Engineer: The target is an ACT domain-containing protein from a marine sediment metagenome. Its site mixes acidic, basic and hydrophobic side chains across a helix and an exposed strand edge. How does a nanobody satisfy all of these at once?

The target sequence is: MVTGKRPFLLLVNEITYNDRQRLRELLTSIGVTLRRTSTPMTGPVEVMVEALEADLRRIEDVFRQVGTPIIEIQDIEVED

The starting nanobody is: QVQLQESGGGLVQAGGSLRLSCTYSGQTSRILAMGWFRQAPGKERETVATIIYYDGATQYADAVKGRFTISRDNAKDTVYLEMNSLKPEDTAVYYCASSRSTGMDLGRLNWGQGTQVTVSS

Computed backbone of the complex, before any changes:
């Protein structure tokens, strides 16, 4: 079994400052690290988290609870 | 990855009904949307119905509105297509697909193998 958290890139349409604070608090409470958020010139807001695959539905529920539902999930190969 | 298994296809008279099922397994927590698509011989694959995981929102092709219903049962990891008032032009191979995006981008879907639906006149 490959264990350990890995990065996921989660796309959302919009995040306010307050939404980000709520997301950080709620994700931390379930053991998920919010690594960063970024807003590209075009397209949705990118939220990177460190999580287990098994946590994804809980993470999706958190985003829905905050009112910022995830619209796309991408795998990231971290090479740094 | 996500594995998809369709079932429920067959031969039916015009005006009849069928219920297609698609069971999904694997990395199912990444599924944000699912849909049914169809491809008749000599035609391009087209969207029939889609459903968004987080809010259950559905969309339908104009040709099937009022006759087909997409639904899901999360406890059984299954999505359904209830087809009523079937017409000969509904004859096609029906495919289930899953997406890690709510946009259902055709080039990024994970596809099942398909199930044949034949509607006799």
């Amino acid at each position: 079994m490959v264990t350990g958290k890995r990065p996921f890139l989660l796309l959302v349409n919009e995040i306010t400052y307050n939404d980000r604070q709520r997301l950080r608090e709620l994700l931390t409470s379930i053991g998920v690290t919010l690594r960063r958020t970024s807003t590209p010139m075009t397209g949705p807001v990118e939220v990177m988290v460190e999580a287990l695959e098994a946590d994804l539905r809980r993470i999706e529920d958190v985003f829905r609870q905050v009112g910022t539902p995830i619209i796309e999930i991408q795998d990231i190969e971290v090479e740094d | 990855q996500v594995q998809l298994q369709e079932s429920g296809g067959g031969l039916v008279q015009a005006g009849g009904s069928l219920r297609l099922s698609c069971t999904y397994s694997g990395q199912t927590s990444r599924i944000l949307a699912m849909g049914w698509f169809r491809q008749a011989p000599g035609k391009e694959r087209e969207t029939v119905a889609t459903i968004i995981y987080y809010d259950g929102a559905t969309q339908y092709a104009d040709a099937v509105k009022g006759r087909f219903t997409i639904s899901r049962d999360n406890a059984k990891d299954t999505v359904y297509l209830e087809m009523n008032s079937l017409k000969p032009e509904d004859t096609a191979v029906y495919y289930c697909a899953s997406s890690r995006s709510t946009g259902m981008d055709l080039g990024r879907l994970n596809w099942g193998q398909g199930t044949q639906v034949t509607v006799s006149s």

Analyst: Every structure and binding effect here is calculated, and none is measured in a laboratory. Numbering runs sequentially along each chain, without an antibody scheme, and mutations are always in the binder.

Engineer: The first trial combines p.Thr28Glu, p.Leu32Ile and p.Tyr54Asp. Thr28 makes a backbone hydrogen bond to target Arg57, Leu32 lies against target Ile70 through Ile73, and Tyr54 rests on target Pro69. What happens?

Analyst: The variant is a much poorer predicted binder than the start, with no reliable pose. Isoleucine's branching may fit the strand badly, but the added acids could also be responsible.

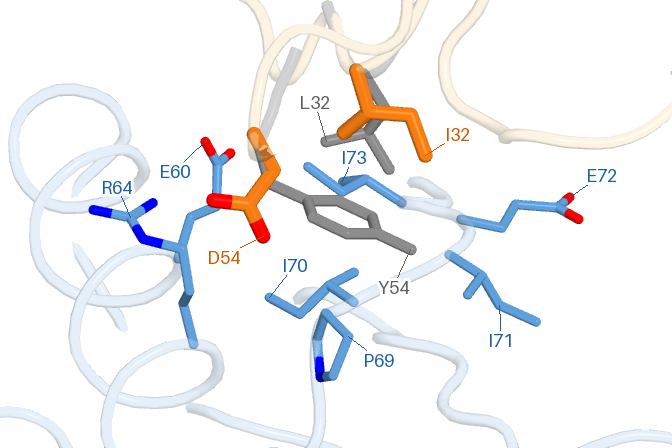
Mutations p.Leu32Ile and p.Tyr54Asp near target Pro69 through Ile73, with old side chains gray, new ones orange and target residues blue. Each close-up shows one of several predicted models, with close polar atoms joined by dashes; some don't hold up in repeat predictions, and the text doesn't count them.

Engineer: What about p.Arg30Gln, p.Tyr54Asp and p.Arg108Val? Arg30 forms salt bridges with target Glu53 and Asp75 but sits near the like-charged target Arg6. Tyr54 touches Pro69, and Arg108 pairs with target Glu72.

Analyst: Again a far poorer predicted binder, without a dependable placement. Losing positive charge opposite the target's acids is a plausible cause.

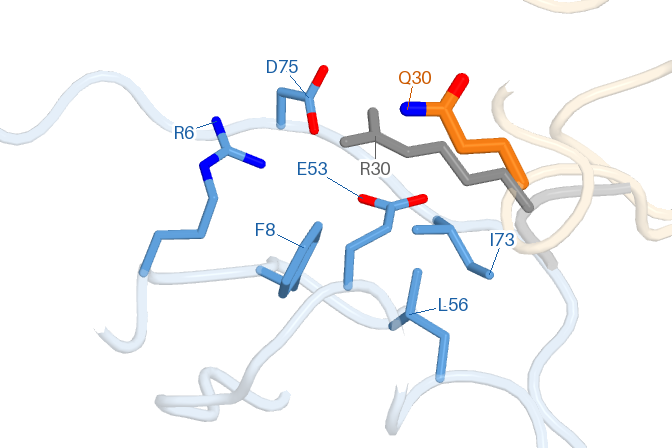
Mutation p.Arg30Gln near target Arg6, Glu53 and Asp75.

Engineer: Next come p.Tyr53Leu, p.Arg100Pro and p.Arg108Tyr. Tyr53 packs against and hydrogen-bonds to target Arg57. Arg100 pairs with target Asp75 and bonds backbone to backbone with Ile73, while Arg108 meets Glu72.

Analyst: These make a much poorer predicted binder whose position is uncertain. Proline cannot donate a backbone hydrogen bond, which may compound the loss of the salt bridges.

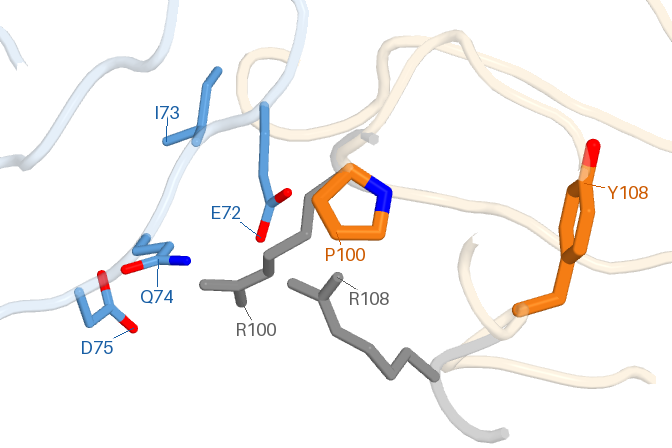
Mutations p.Arg100Pro and p.Arg108Tyr beside target Glu72 through Asp75.

Engineer: And p.Arg30Pro, p.Tyr54Ala and p.Arg100Tyr? Both arginines reach target Asp75, Arg30 also reaches Glu53, and Tyr54 covers Pro69.

Analyst: A far poorer predicted binder results, and no convincing pose emerges. Removing both arginines probably leaves that acidic patch without a partner.

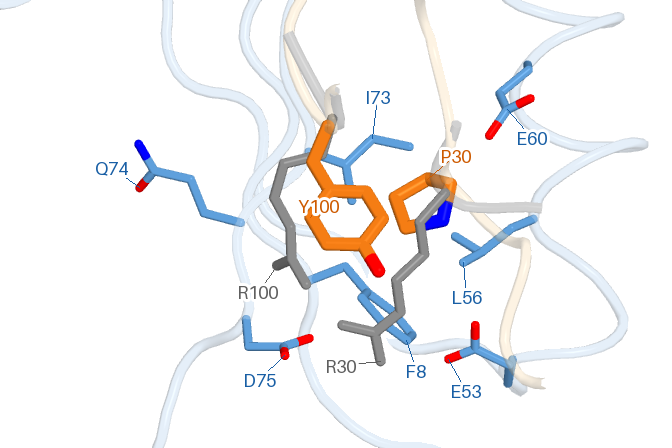
Mutations p.Arg30Pro and p.Arg100Tyr near target Glu53, Ile73 and Asp75.

Engineer: Take p.Arg30Gly with p.Tyr54Gly, removing the side chain among target Arg6, Glu53 and Asp75 and the ring on Pro69.

Analyst: This is a better predicted binder and becomes the current lead, carrying both glycines forward. Gly30 only grazes target Glu53, Leu56 and Ile73, and Gly54 brushes Glu60 and Arg64. Binder Arg100 now pairs with Glu53, while Ser29 gains packing on target Ala54 and a backbone-to-backbone bond with Arg57. Less crowding or less repulsion from Arg6 may help, though neither mutation is isolated.

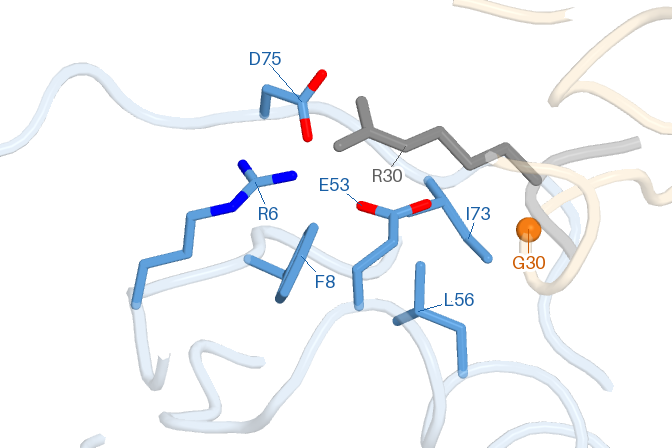
Mutation p.Arg30Gly near target Arg6, Glu53, Leu56 and Asp75.

Engineer: How do p.Arg100Lys and p.Ser101Thr fare? Arg100 engages target Glu53 and the Ile73 backbone, and Ser101 lies against Glu72.

Analyst: Conservative as they look, they give a much poorer predicted binder than the current lead, with no trustworthy pose. Lysine lacks arginine's broad hydrogen-bonding head, and threonine adds a methyl group beside the strand. Either could matter.

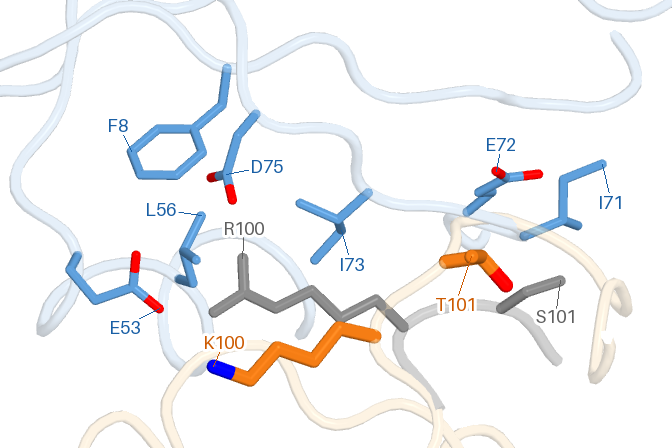
Mutations p.Arg100Lys and p.Ser101Thr near target Glu53, Glu72 and Ile73.

Engineer: Consider p.Thr28Arg, p.Ile31Val and p.Leu32Val. Thr28 now scarcely meets target Arg57, Ile31 bonds to it through the backbone, and Leu32 covers Ile70 through Ile73.

Analyst: That combination is a far poorer predicted binder and finds no clear position. Valine may be too short at 32, and the new arginine may repel the target's Arg57.

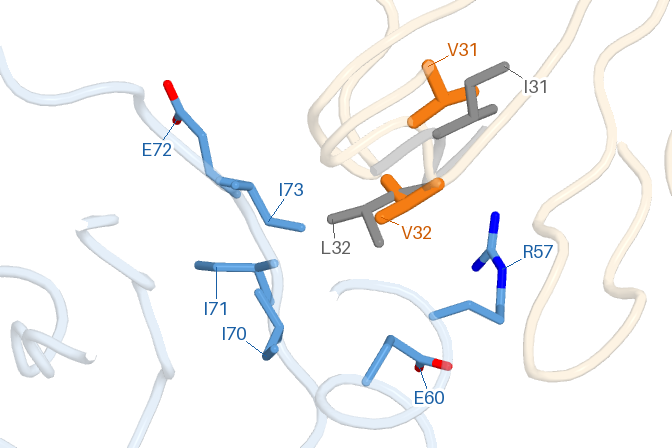
Mutations p.Leu32Val and p.Ile31Val near target Arg57 and Ile70 through Ile73.

Engineer: What of p.Leu32Met, p.Ser101Tyr and p.Thr102Arg? Leu32 sits on the target strand, Ser101 touches its Glu72, and Thr102 packs on Ile71 and pairs with its backbone.

Analyst: The result is a much poorer predicted binder, with its placement unresolved. Bulky residues at 101 and 102 could keep the backbones from meeting.

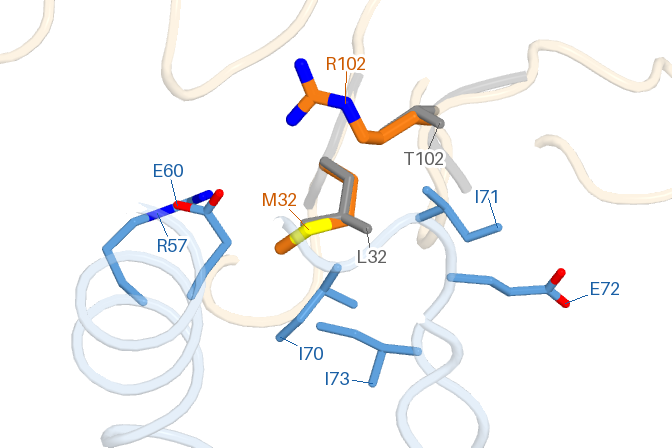
Mutations p.Leu32Met and p.Thr102Arg near target Ile70 through Ile73.

Engineer: Now p.Gly54Val and p.Thr102Val. Gly54 lightly touches target Glu60 and Arg64, and Thr102 holds Ile71.

Analyst: This one is a poorer predicted binder. Val54 packs against Arg64, and Val102 keeps both the backbone bond and the packing with Ile71, so the contacts do not explain the decline.

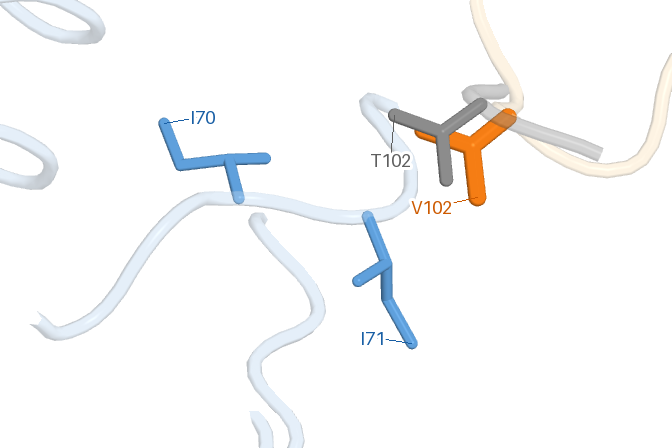
Mutation p.Thr102Val beside target Ile70 and Ile71.

Engineer: Then p.Tyr53Phe, p.Ala57Asn and p.Gly103Glu. Tyr53 leans on target Arg57, while binder Ala57 and Gly103 have no lasting target contact.

Analyst: Together they yield a better predicted binder, and all three pass into the current lead. Phe53 only skims target Arg57, and Asn57 and Glu103 make no consistent contact. Binder framework Arg72 even comes near the like-charged target Arg57. These contacts offer no explanation, and an effect on loop shape is only a guess.

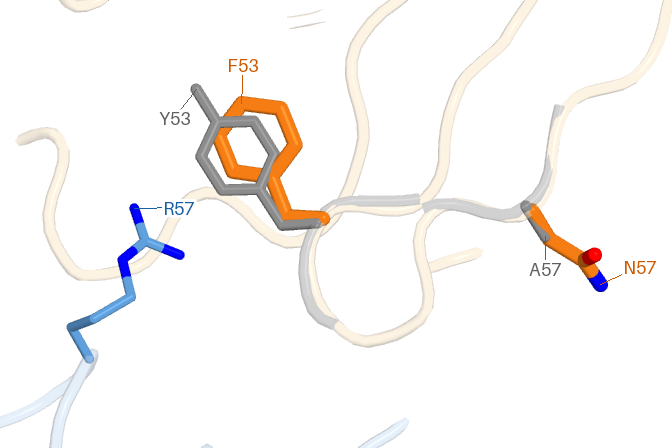
Mutations p.Tyr53Phe and p.Ala57Asn, shown with target Arg57.

Engineer: What follows from p.Gly30Arg, p.Ile52Arg and p.Asn57Arg? Gly30 grazes target Glu53, Leu56 and Ile73, and the other two have no regular partner.

Analyst: A much poorer predicted binder, in a different pose. Arg30 pairs with target Asp75 but again approaches Arg6, Arg52 pairs with target Glu60, and binder Arg57 finds no steady partner. The new salt bridges apparently do not compensate for the rearrangement.

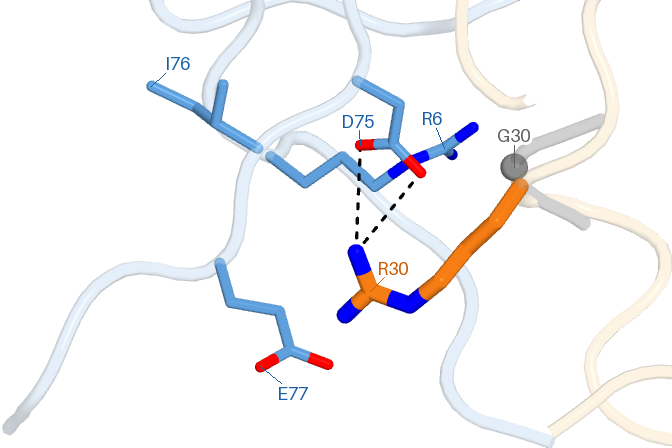
Mutation p.Gly30Arg near target Arg6 and Asp75, with the earlier binder laid onto the new pose.

Engineer: How about p.Ser29Asn and p.Arg108Glu? Ser29 nestles against target Ala54 and Leu56 and hydrogen-bonds to the backbones of Ala54 and Arg57. Arg108 pairs with target Glu72.

Analyst: The pair makes a far poorer predicted binder. Asn29 keeps those bonds and adds contact with Arg57, but leaves Leu56. Glu108 loses the salt bridge, and Ser101 loses its hydrogen bond to the target's Ile71 backbone. Reversing the charge opposite Glu72 may loosen the grip on the strand.

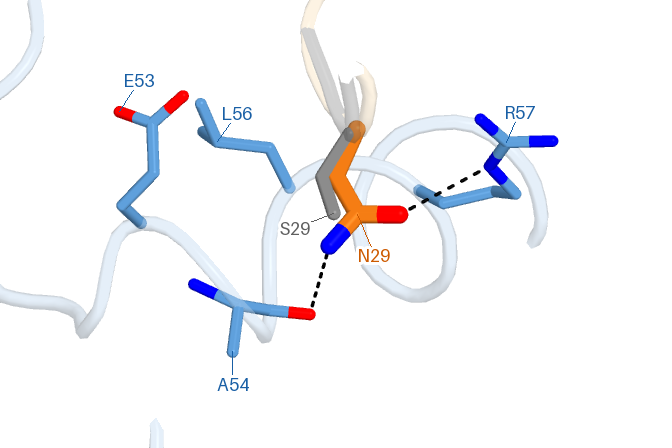
Mutation p.Ser29Asn beside target Ala54, Leu56 and Arg57.

Engineer: Next are p.Phe53Tyr, p.Arg100Lys and p.Thr102Val. Phe53 skims target Arg57, and Arg100 bridges Glu53 and Asp75. Thr102 now bonds to the Ile71 backbone through both its backbone and its hydroxyl.

Analyst: This variant is a much poorer predicted binder, lacking a credible pose. Lysine may span the acids less well, and valine has no hydroxyl to offer.

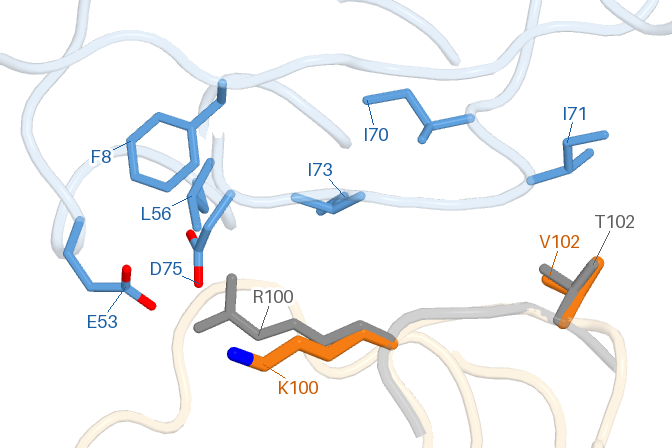
Mutations p.Arg100Lys and p.Thr102Val near target Glu53, Ile71 and Asp75.

Engineer: And p.Gly54Glu with p.Ser101Thr? Gly54's backbone now hydrogen-bonds to target Arg64. Ser101 bonds to the Ile71 backbone and touches Glu72.

Analyst: They give a far poorer predicted binder with no settled placement. Threonine at 101 again accompanies a decline, suggesting tight space, although glutamate near target Glu60 could also hurt.

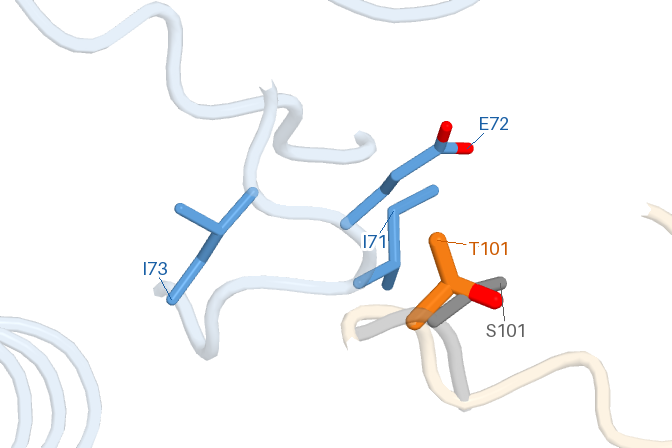
Mutation p.Ser101Thr beside target Ile71 through Ile73.

Engineer: What about p.Thr28Glu, p.Phe53Asp and p.Ser101Lys? Thr28's backbone bonds to target Arg57, Phe53 brushes it, and Ser101 meets Ile71 and Glu72.

Analyst: Although the charges look complementary, this is a much poorer predicted binder, and its pose is unreliable. Lysine may be unable to replace serine's short-range bond to the strand.

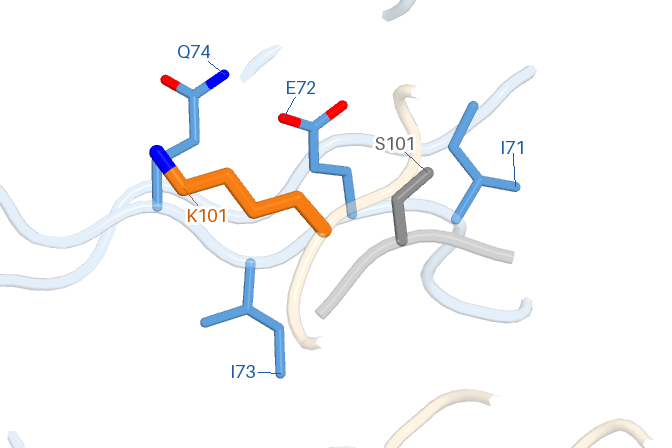
Mutation p.Ser101Lys beside target Ile71 through Gln74.

Engineer: Suppose p.Gly54Lys joins p.Thr102Val, altering the residues that hydrogen-bond to target Arg64 and Ile71.

Analyst: That produces a far poorer predicted binder. Lys54 loses the Arg64 bond and only brushes target Glu60, Arg64 and Pro69. Val102 keeps its backbone pairing and packing but lacks the hydroxyl bond, and binder Leu32 gains contact with Glu60. The lost hydrogen bonds may outweigh that gain.

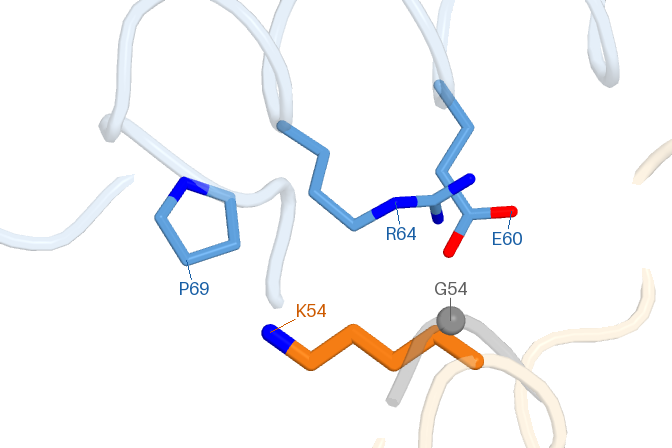
Mutation p.Gly54Lys near target Glu60, Arg64 and Pro69.

Engineer: And p.Gln27Arg with p.Arg100Leu? Gln27 rests on target Glu53, while Arg100 holds Glu53, Asp75 and the Ile73 backbone.

Analyst: It is a much poorer predicted binder, with no firm pose. Leucine cannot form salt bridges, and an arginine at 27 apparently cannot stand in.

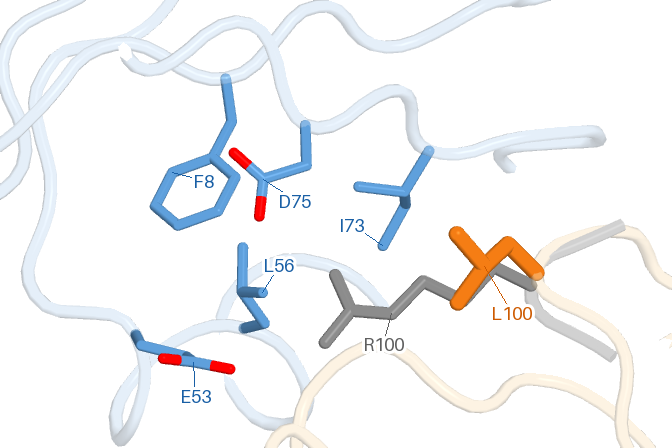
Mutation p.Arg100Leu near target Glu53, Ile73 and Asp75.

Engineer: Which design is best overall?

Analyst: The one carrying p.Arg30Gly, p.Tyr53Phe, p.Tyr54Gly, p.Ala57Asn and p.Gly103Glu. It is a far better predicted binder than the start, with a confidently modelled interface.

Its sequence is: QVQLQESGGGLVQAGGSLRLSCTYSGQTSGILAMGWFRQAPGKERETVATIIFGDGNTQYADAVKGRFTISRDNAKDTVYLEMNSLKPEDTAVYYCASSRSTEMDLGRLNWGQGTQVTVSS

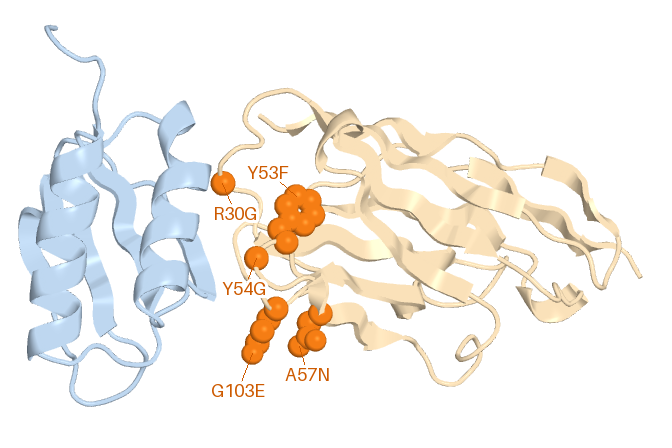
The whole final complex, with the target pale blue, the binder pale orange and side chains that differ from the start as orange spheres.

Engineer: So what does this target want?

Analyst: The predictions favor a CDR3 that pairs with the target's strand at Ile71 and Ile73, with small hydroxyl residues at binder 101 and 102. They favor arginine at 100 for target Glu53 and Asp75, and at 108 for Glu72. In CDR1, Leu32 covers the strand, while Gln27, Thr28 and the small Ser29 hold the helix from target Glu53 to Arg57. Glycine is favored at binder 30 and 54, the latter bonding through its backbone to target Arg64.

The predictions argue against replacing Arg100, even with lysine, enlarging Ser101, removing the Thr102 hydroxyl, or adding charges simply because an opposite one is nearby. Every trial changes several residues, so each single-position preference remains an inference.